# Fitting a nanobody to the strands and loop of a cupin

How can one protein surface satisfy exposed backbone, oily side chains and charges that lie side by side? That is the problem posed by this site on a bacterial cupin type-2 domain-containing protein, where several strands meet a proline-rich loop. A binder must follow the shape of both and make up for the water it displaces.

The target sequence is: MSKPILNLDEVELAPMGFPVPDAQAARFGASFGQIGTVVGAQKLGYNLTVVPAGKRAFPLHNHRVNEEMFFILEGRGEVRIGTQTHPIRRGDVIACPPGGVDTAHQIINTGDSDLRYLAVSTKMSPEICDYPDSGKFGVMAIAPGADGKPDIFRYVSRPGTSLDYWDGE

The starting nanobody is: QVQLVESGGGLVQPGRSLRLSCAASGYISSNVPRAWYRQAPGKQRELVASIIGEDYTYYADSVKGRFTISRDNGKNTVYLQMNSLKPEDTAVYYCNVFFPEYWGQGTQVTVSS

Backbone model:
């Protein structure tokens, strides 16, 4: 039986599931600790995110379906939201509702120590993300496969390969 | 839910090789990152190797040149070939899917004379 309580001091951190390529390593890096899965969360995902000084965990992005919330636990930095940049510090709560590129967000550690925050999200599928800095979009879906086992679909691309609805029909 | 099952661990002497396997219960598209982590007693879990797509890979400095991650899309399986094993490689090895997040139960690797 999982205990529905976990102190953040007990959270195990691990680096991203794939490391940042050398070309991006100066700007990107983070460690993550599962909380939601450990305590039995069902509809919300939540984790502890730790970003070293000078870095950011993810590209600037928006979610078209899922909502996110961030709670700054320690450190300081900035958050980009759309085209604006806002200072952030311990105690700040950041809303990231679903939307287009004007709702895109990125938390950046501009301080001199670790930036630690709680990240909370809904877990709806399918999802579409936009990445305004690089002009990309991504889709992800989890759906039953041929034998009822879940299939995970993910695709990242740029606009410009769209076809007419009737093409080839 | 997707289940990940590691196999291939065991006890080996230094300098020998092991090949770990991570089978997934369902299809996982190649654009979903797959990874191997390890955790030694009393230590933090560390990233060992990761792969996305066919051959875009990363390795921790401590294993670079000795370990190779690969995938067989037909079997929904990711492998970790571990050559020239050292006692410092002793750990529980976990496979991982990053988006969405899934973990295997782990397989023990022990390198000892």
């Amino acid at each position: 039986m999982s205990k529905p309580i976990l102190n953040l001091d007990e959270v195990e951190l691990a680096p991203m599931g794939f490391p940042v390529p050398d070309a991006q390593a100066a700007r990107f890096g983070a460690s993550f600790g599962q909380i939601g899965t450990v305590v039995g969360a069902q509809k919300l995902g939540y984790n502890l995110t730790v970003v070293p000084a000078g870095k950011r965990a993810f590209p600037l992005h928006n979610h078209r379906v899922n909502e996110e919330m961030f709670f700054i636990l320690e450190g300081r930095g900035e958050v980009r939201i759309g085209t604006q940049t806002h200072p952030i510090r311990r105690g700040d709560v950041i809303a990231c509702p679903p939307g287009g590129v004007d709702t895109a967000h990125q938390i950046i550690n501009t301080g001199d120590s670790d930036l630690r925050y709680l990240a909370v999200s809904t877990k709806m599928s399918p999802e579409i993300c936009d990445y305004p800095d690089s002009g990309k979009f991504g889709v992800m879906a989890i759906a039953p496969g041929a034998d009822g086992k879940p299939d995970i679909f993910r695709y990242v691309s740029r606009p410009g390969t769209s076809l007419d609805y009737w093409d080839g029909e | 839910q997707v289940q990940l099952v590691e196999s291939g661990g065991g006890l080996v002497q230094p300098g020998r090789s092991l090949r770990l396997s991570c089978a997934a219960s369902g299809y996982i598209s190649s654009n979903v990152p797959r990874a191997w982590y390890r955790q030694a007693p009393g230590k933090q879990r560390e990233l060992v190797a990761s792969i996305i797509g066919e051959d875009y890979t990363y390795y921790a400095d401590s294993v670079k040149g000795r370990f190779t991650i690969s995938r067989d899309n037909g079997k929904n399986t990711v492998y970790l070939q571990m050559n020239s094993l050292k006692p410092e490689d002793t750990a529980v090895y976990y496979c991982n899917v990053f988006f969405p997040e899934y973990w295997g139960q782990g397989t023990q690797v022990t390198v000892s004379s």

Every structure and effect described here comes from computational prediction, not measurement. Residues are numbered sequentially along each chain, not by an antibody scheme. Mutations are always in the binder and are made on the template, meaning the best design so far. CDR1, CDR2 and CDR3 are the binder's variable loops.

## CDR1 and the target's strand

The binder's Val32, in CDR1, rests against target Arg154. How does Val32Glu compare with the template in predicted affinity?

It falls far short, and the template stays. No reliable bound arrangement emerges, so the new contacts are unknown. Glutamate beside arginine suggests a salt bridge, but partly burying a charge may cost more than that pairing returns.

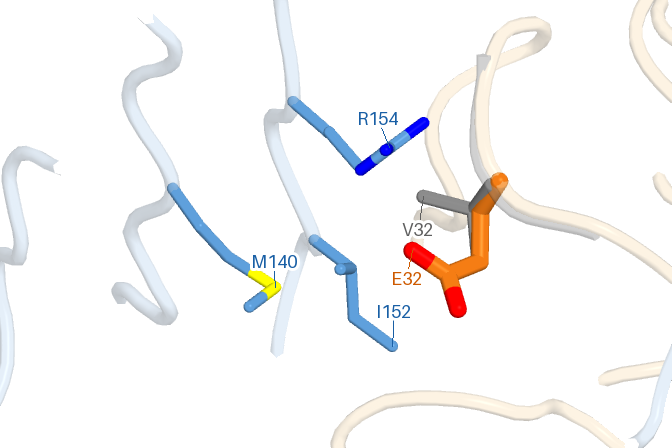
Val32Glu is overlaid on the template's pose, with the old side chain gray, the new one orange, and target Met140, Ile152 and Arg154 blue. In every panel, a dashed line is a polar contact in that particular model; the text follows the consensus of the predictions, so the two can differ.

Gly26 of CDR1 only grazes target Pro150 and Asp151. Is Gly26Asp expected to let the binder engage the target more strongly?

No, much less strongly, and it is dropped. The binder cannot be placed with confidence. Repulsion from target Asp151 is one possible cause, and the loss of a backbone shape that glycine permits is another.

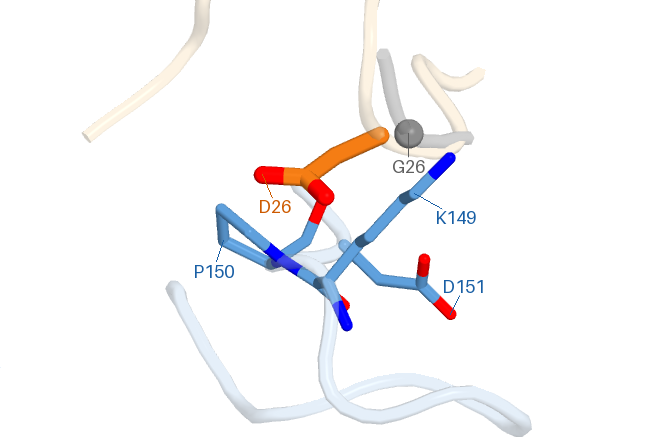
Gly26Asp is overlaid on the template's pose near target Lys149, Pro150 and Asp151.

## CDR3 beside target Ile152 and Gln34

The binder's Tyr102 lies against target Ile152. Does Tyr102Lys reduce predicted binding?

Yes, it reduces it greatly, so tyrosine stays. The modelled complex is too uncertain to inspect, but a flexible, charged side chain is probably a poor substitute for a ring beside isoleucine.

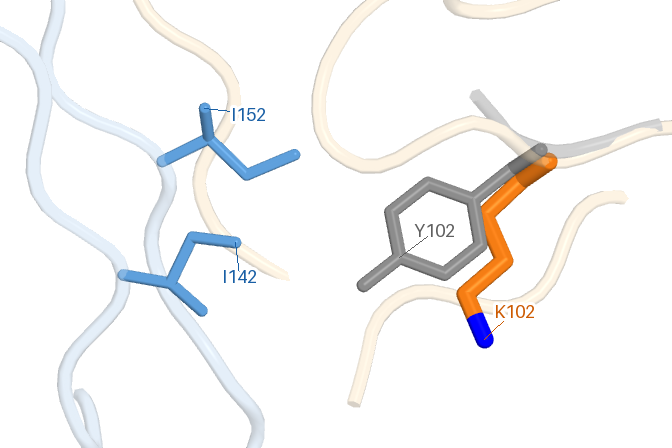
Tyr102Lys is superimposed on the template's pose beside target Ile142 and Ile152.

Next door in CDR3, Glu101 touches target Gln34 and hydrogen-bonds to it. Does Glu101Met help or harm predicted binding?

It helps greatly, and this design becomes the template. Met101 keeps the contact with Gln34 without the hydrogen bond, while the binder's Leu47 loses touch with target Pro15. Glutamate may pay more to shed water than its bond to a neutral partner repays, whereas methionine can cover that surface cheaply.

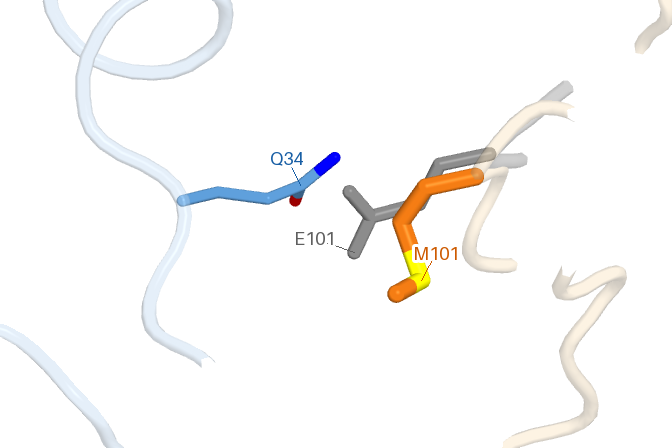
Glu101Met is shown beside target Gln34.

In this template, the binder's Tyr102 still meets target Ile152. How does the computed affinity of Tyr102Met compare?

It falls short of the template's, and the mutation is left out. Met102 also reaches Ile152, so a nonpolar contact alone seems insufficient. The broad, rigid ring may cover the isoleucine better than a flexible chain can.

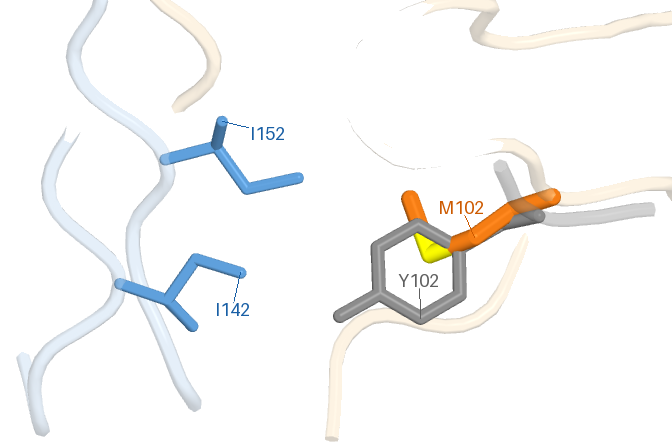
Tyr102Met is shown with target Ile142 and Ile152.

## Around the target's proline-rich loop

The binder's Ala35, in CDR1, makes only glancing contact with target Gly17. Will Ala35Asp strengthen the modelled interaction?

No, it weakens it severely, and alanine is retained. No dependable pose is found. Aspartate probably brings both bulk and an unpaired charge too close to the target's backbone.

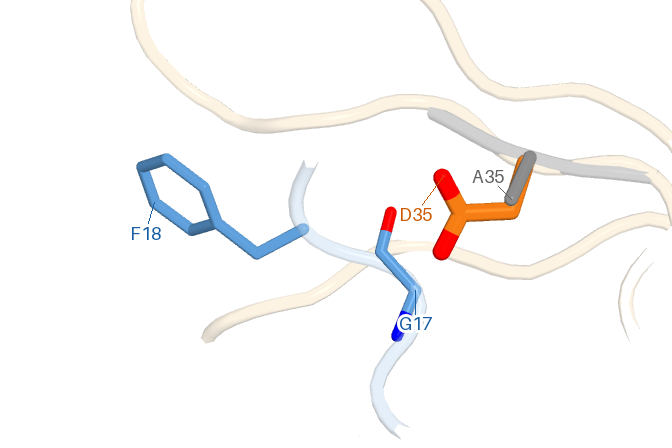
Ala35Asp is overlaid on the template's pose near target Gly17 and Phe18.

In CDR1, Asn31 contacts target Arg154 and bonds to it through its own backbone. In CDR2, Tyr56 touches target Pro19, and in CDR3, Phe99 touches target Phe18, Phe58, Met140 and Arg154. Does Asn31Gln + Tyr56Asn + Phe99Leu reduce predicted binding?

No, it increases it, and all three mutations enter the template. Gln31 and Asn56 preserve their predecessors' contacts. Leu99 retains only target Phe18, and the binder's Phe98 loses target Phe58. These losses do not explain the gain, and no single mutation can take the credit.

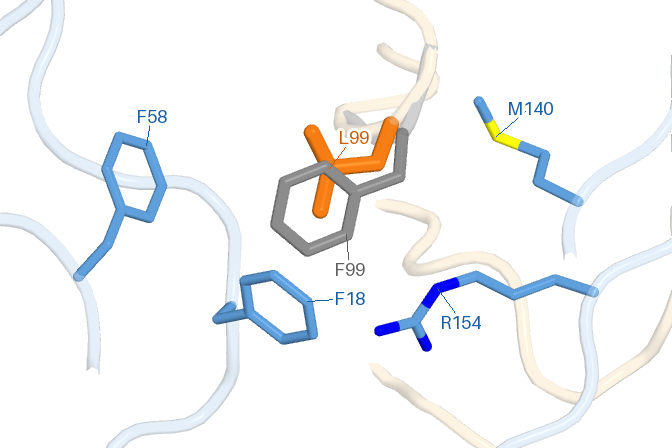
Phe99Leu is shown among target Phe18, Phe58, Met140 and Arg154.

Pro33 of CDR1 sits against target Phe18. Put plainly, is Pro33Tyr predicted to help or harm binding?

It harms it badly, and proline stays. Tyr33 reaches both Phe18 and Pro19 of the target, but the binder's Ile52 loses both and its Ser50 loses Pro19. The large ring seems to win its contact by displacing its neighbours.

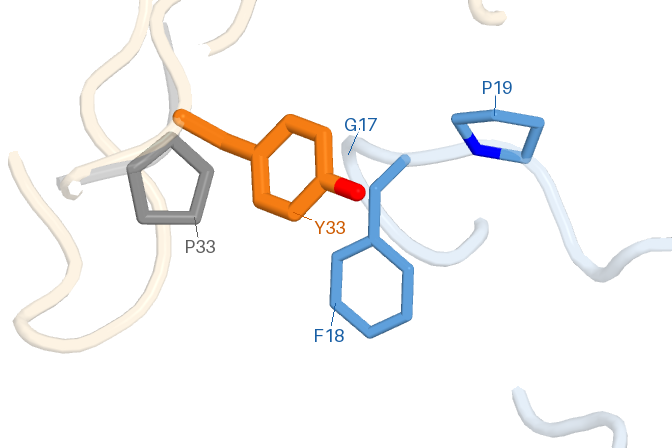
Pro33Tyr is shown with target Gly17, Phe18 and Pro19.

## The strand pairing and its surroundings

The binder's Ile28 leans on target Ile152, in the stretch of CDR1 that pairs with the target's backbone. How does Ile28Gly measure up to the template in predicted affinity?

It falls far below and is discarded. Gly28 merely brushes target Pro150 and Asp151. The binder's Val2 loses target Pro150 and Ile152, its Tyr27 gains packing against Ile152, and the backbone bond to target Asp151 passes from binder Tyr27 to Ser29. This rearrangement suggests that isoleucine holds the segment in position.

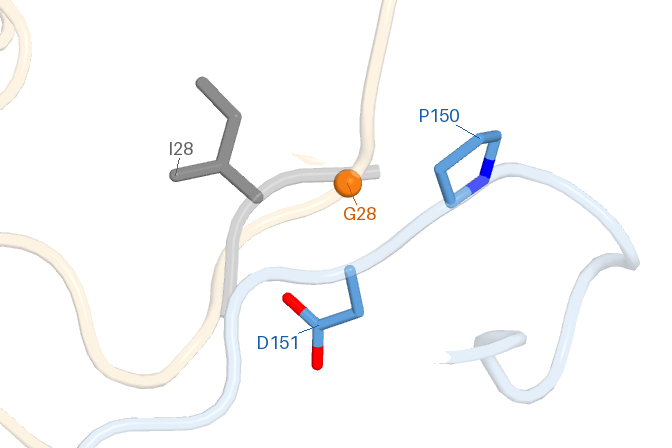
Ile28Gly is shown near target Pro150 and Asp151, with the old binder laid onto the new pose.

The binder's Val32 now touches target Ile152 as well as Arg154. Is Val32Met expected to give a stronger hold?

No, a much weaker one, so valine remains. Met32 keeps both partners, yet binder Ser50 loses target Pro19 and binder Pro100 loses target Ile152. Since glutamate also fares poorly here, the position may be unable to house a longer side chain, charged or not.

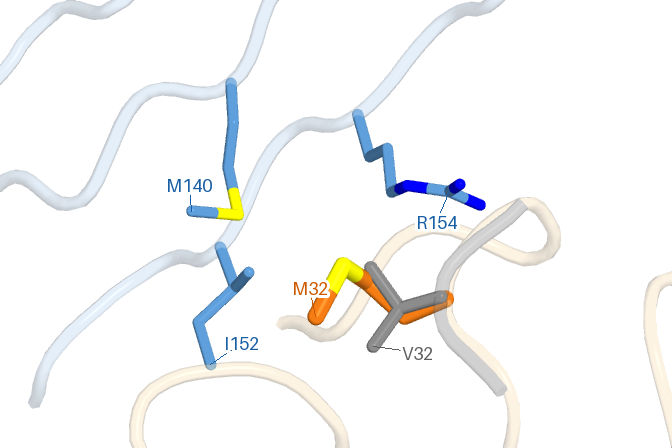
Val32Met is shown beside target Met140, Ile152 and Arg154.

The binder's Tyr27 rests on target Asp151, and its backbone bonds to Asp151 and Ile152. Ser50 of CDR2 bonds to the backbone of target Gly17 and touches Pro19, while Phe98 of CDR3 covers target Met16, Gly17, Phe18 and Phe32. Does Tyr27Phe + Ser50Leu + Phe98Leu reduce computed binding?

Yes, sharply, and none of the three is kept. There is no trustworthy pose, and the blame cannot be apportioned. Leucine cannot make serine's side-chain hydrogen bond and offers less surface than phenylalanine, so either change could contribute, as could the loss of tyrosine's hydroxyl.

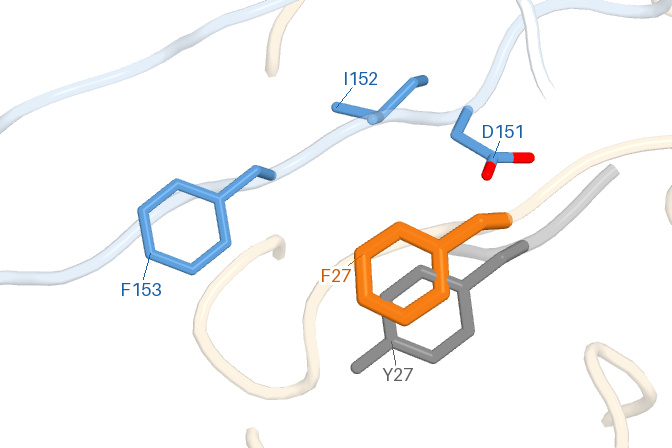
Tyr27Phe is superimposed on the template's pose beside target Asp151, Ile152 and Phe153.

## The middle of CDR3

The binder's Phe98 spans target Met16, Gly17 and Phe18 in the loop and Phe32 on a strand. Does Phe98Gln help or harm modelled binding?

It harms it, and phenylalanine stays. Gln98 gains a hydrogen bond to the backbone of target Gly17 and still touches Gly17 and Phe18, but gives up Met16 and Phe32. The new bond apparently cannot repay the lost nonpolar packing.

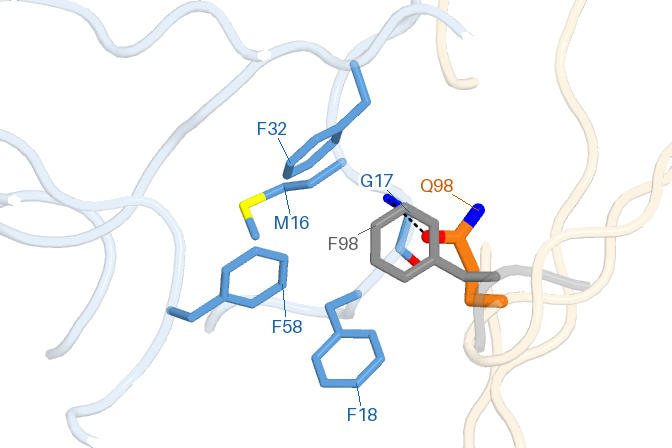
Phe98Gln is shown among target Met16, Gly17, Phe18, Phe32 and Phe58.

The binder's Pro100 nestles against target Met140, Ile142 and Ile152. Where does Pro100Ala stand against the template in predicted affinity?

It stands far behind and is set aside. Ala100 has no consistent partner on the target. Binder Ser50 and Ile52 also lose target Pro19, and binder Phe98 loses target Gly17. Proline probably both fills a hydrophobic patch and stiffens CDR3, which would account for the distant effects.

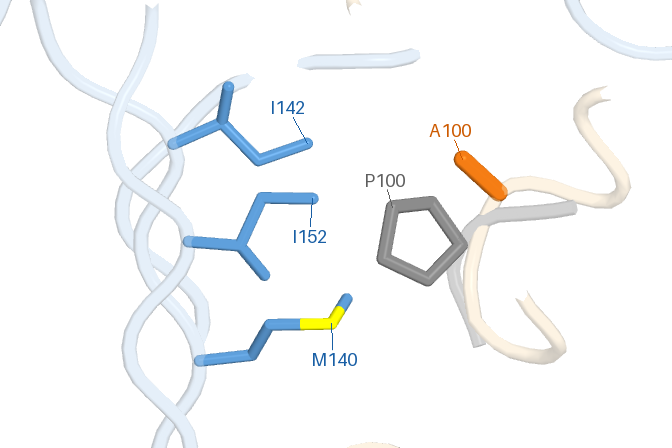
Pro100Ala is shown with target Met140, Ile142 and Ile152.

## CDR2 and target Pro19

The binder's Ile52 contacts target Phe18 and Pro19. Is Ile52Met predicted to engage the target more strongly?

Yes, more strongly, and it joins the template. Met52 has the same partners. Elsewhere, binder Ser29 adds a bond to the backbone of target Ile152 and a contact with Arg154, and binder Leu47 moves from target Gly17 to Pro15. An unbranched side chain may adapt to the loop and let the whole binder settle better.

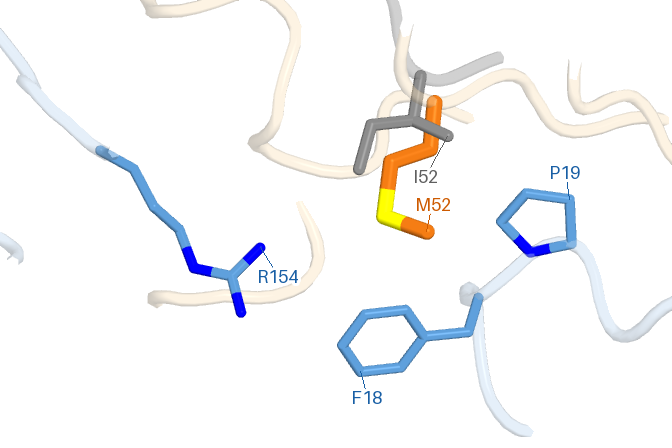
Ile52Met is shown with target Phe18, Pro19 and Arg154.

The binder's Asn56 now touches target Pro19 and bonds to its backbone. Does Asn56Arg reduce expected binding?

No, binding holds at about the same predicted level, and the template keeps asparagine. Arg56 gives up the hydrogen bond but lies along target Pro19 and Pro21, so added packing may offset the loss.

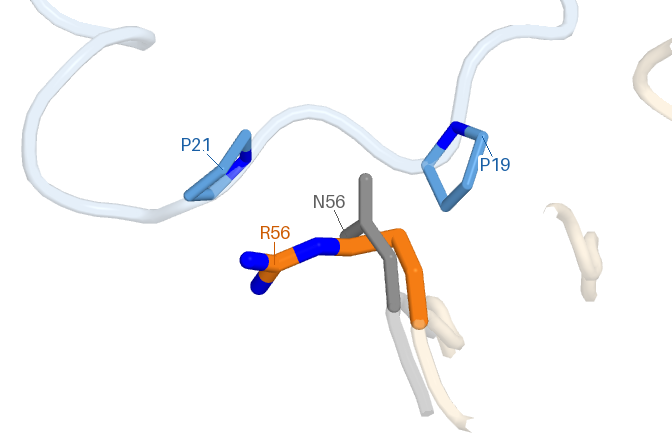
Asn56Arg is shown beside target Pro19 and Pro21.

Binder Asn56 still touches and bonds to target Pro19. In CDR3, Met101 touches target Gln34 and now bonds to it through its own backbone, and Tyr102 covers target Ile152. Does Asn56Leu + Met101His + Tyr102Met help or harm predicted binding?

It harms it, leaving the template unchanged. Leu56 touches target Pro19 and Pro21 without the bond, His101 adds a side-chain bond to target Gln34, and Met102 scarcely reaches target Ile152. Target Gly17 loses its bond from binder Ser50 and trades contact with binder Phe98 for Tyr37. Binder Phe98 gains target Phe58, while binder Pro100 loses target Met140. Tyr102Met is a plausible contributor, being unfavorable alone on an earlier template, but the other two mutations are not isolated.

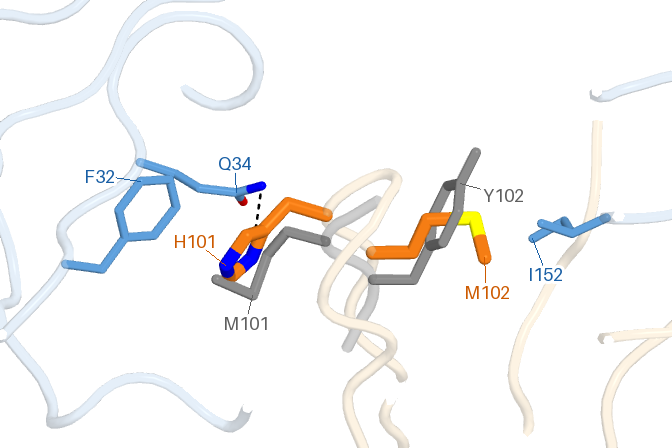
Met101His and Tyr102Met are shown with target Phe32, Gln34 and Ile152.

The binder's Ser50 bonds to the backbone of target Gly17 and sits against Pro19. How does Ser50Met compare with the template in computed affinity?

It falls far short, so serine stays. No convincing complex is predicted. Methionine lacks the hydroxyl and probably crowds the target's loop, an explanation that also fits the design containing Ser50Leu.

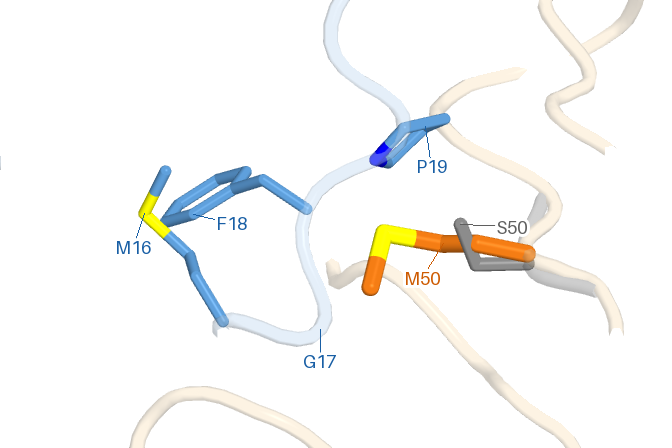
Ser50Met is overlaid on the template's pose near target Met16, Gly17, Phe18 and Pro19.

## The whole interface

The best design carries Asn31Gln + Ile52Met + Tyr56Asn + Phe99Leu + Glu101Met. Its interface is modelled with confidence, and its predicted binding is far better than that of the starting nanobody.

Its sequence is: QVQLVESGGGLVQPGRSLRLSCAASGYISSQVPRAWYRQAPGKQRELVASIMGEDNTYYADSVKGRFTISRDNGKNTVYLQMNSLKPEDTAVYYCNVFLPMYWGQGTQVTVSS

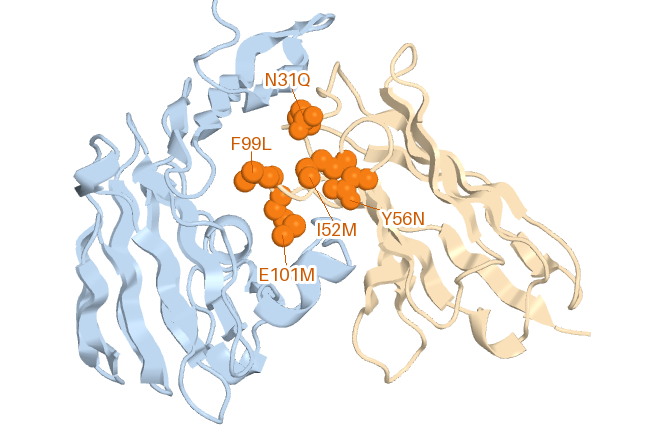
The final complex is shown with the target pale blue, the binder pale orange and the side chains that differ from the start as orange spheres.

Along the target's strand, the predictions favor backbone pairing of binder Tyr27 and Ser29 with target Ile152, supported by branched, nonpolar Ile28 and Val32. In CDR3 they favor rings: Phe98 across the target's loop and Phe32, Pro100 against target Met140, Ile142 and Ile152, and Tyr102 on that same Ile152. Beside target Gln34, they strongly prefer methionine to glutamate at binder position 101.

Against the target's loop, they favor compact residues at binder positions 33, 35 and 50, with a hydroxyl at 50, and a flexible hydrophobic side chain at 52. Binder position 56 accepts asparagine or arginine, while Gln31 and Leu99 are supported only as part of a combination.

The predictions argue against acids at binder positions 26, 32 and 35, lysine or methionine at 102, extra bulk at 32, 33 and 50, and stripping nonpolar surface from 28, 98 or 100.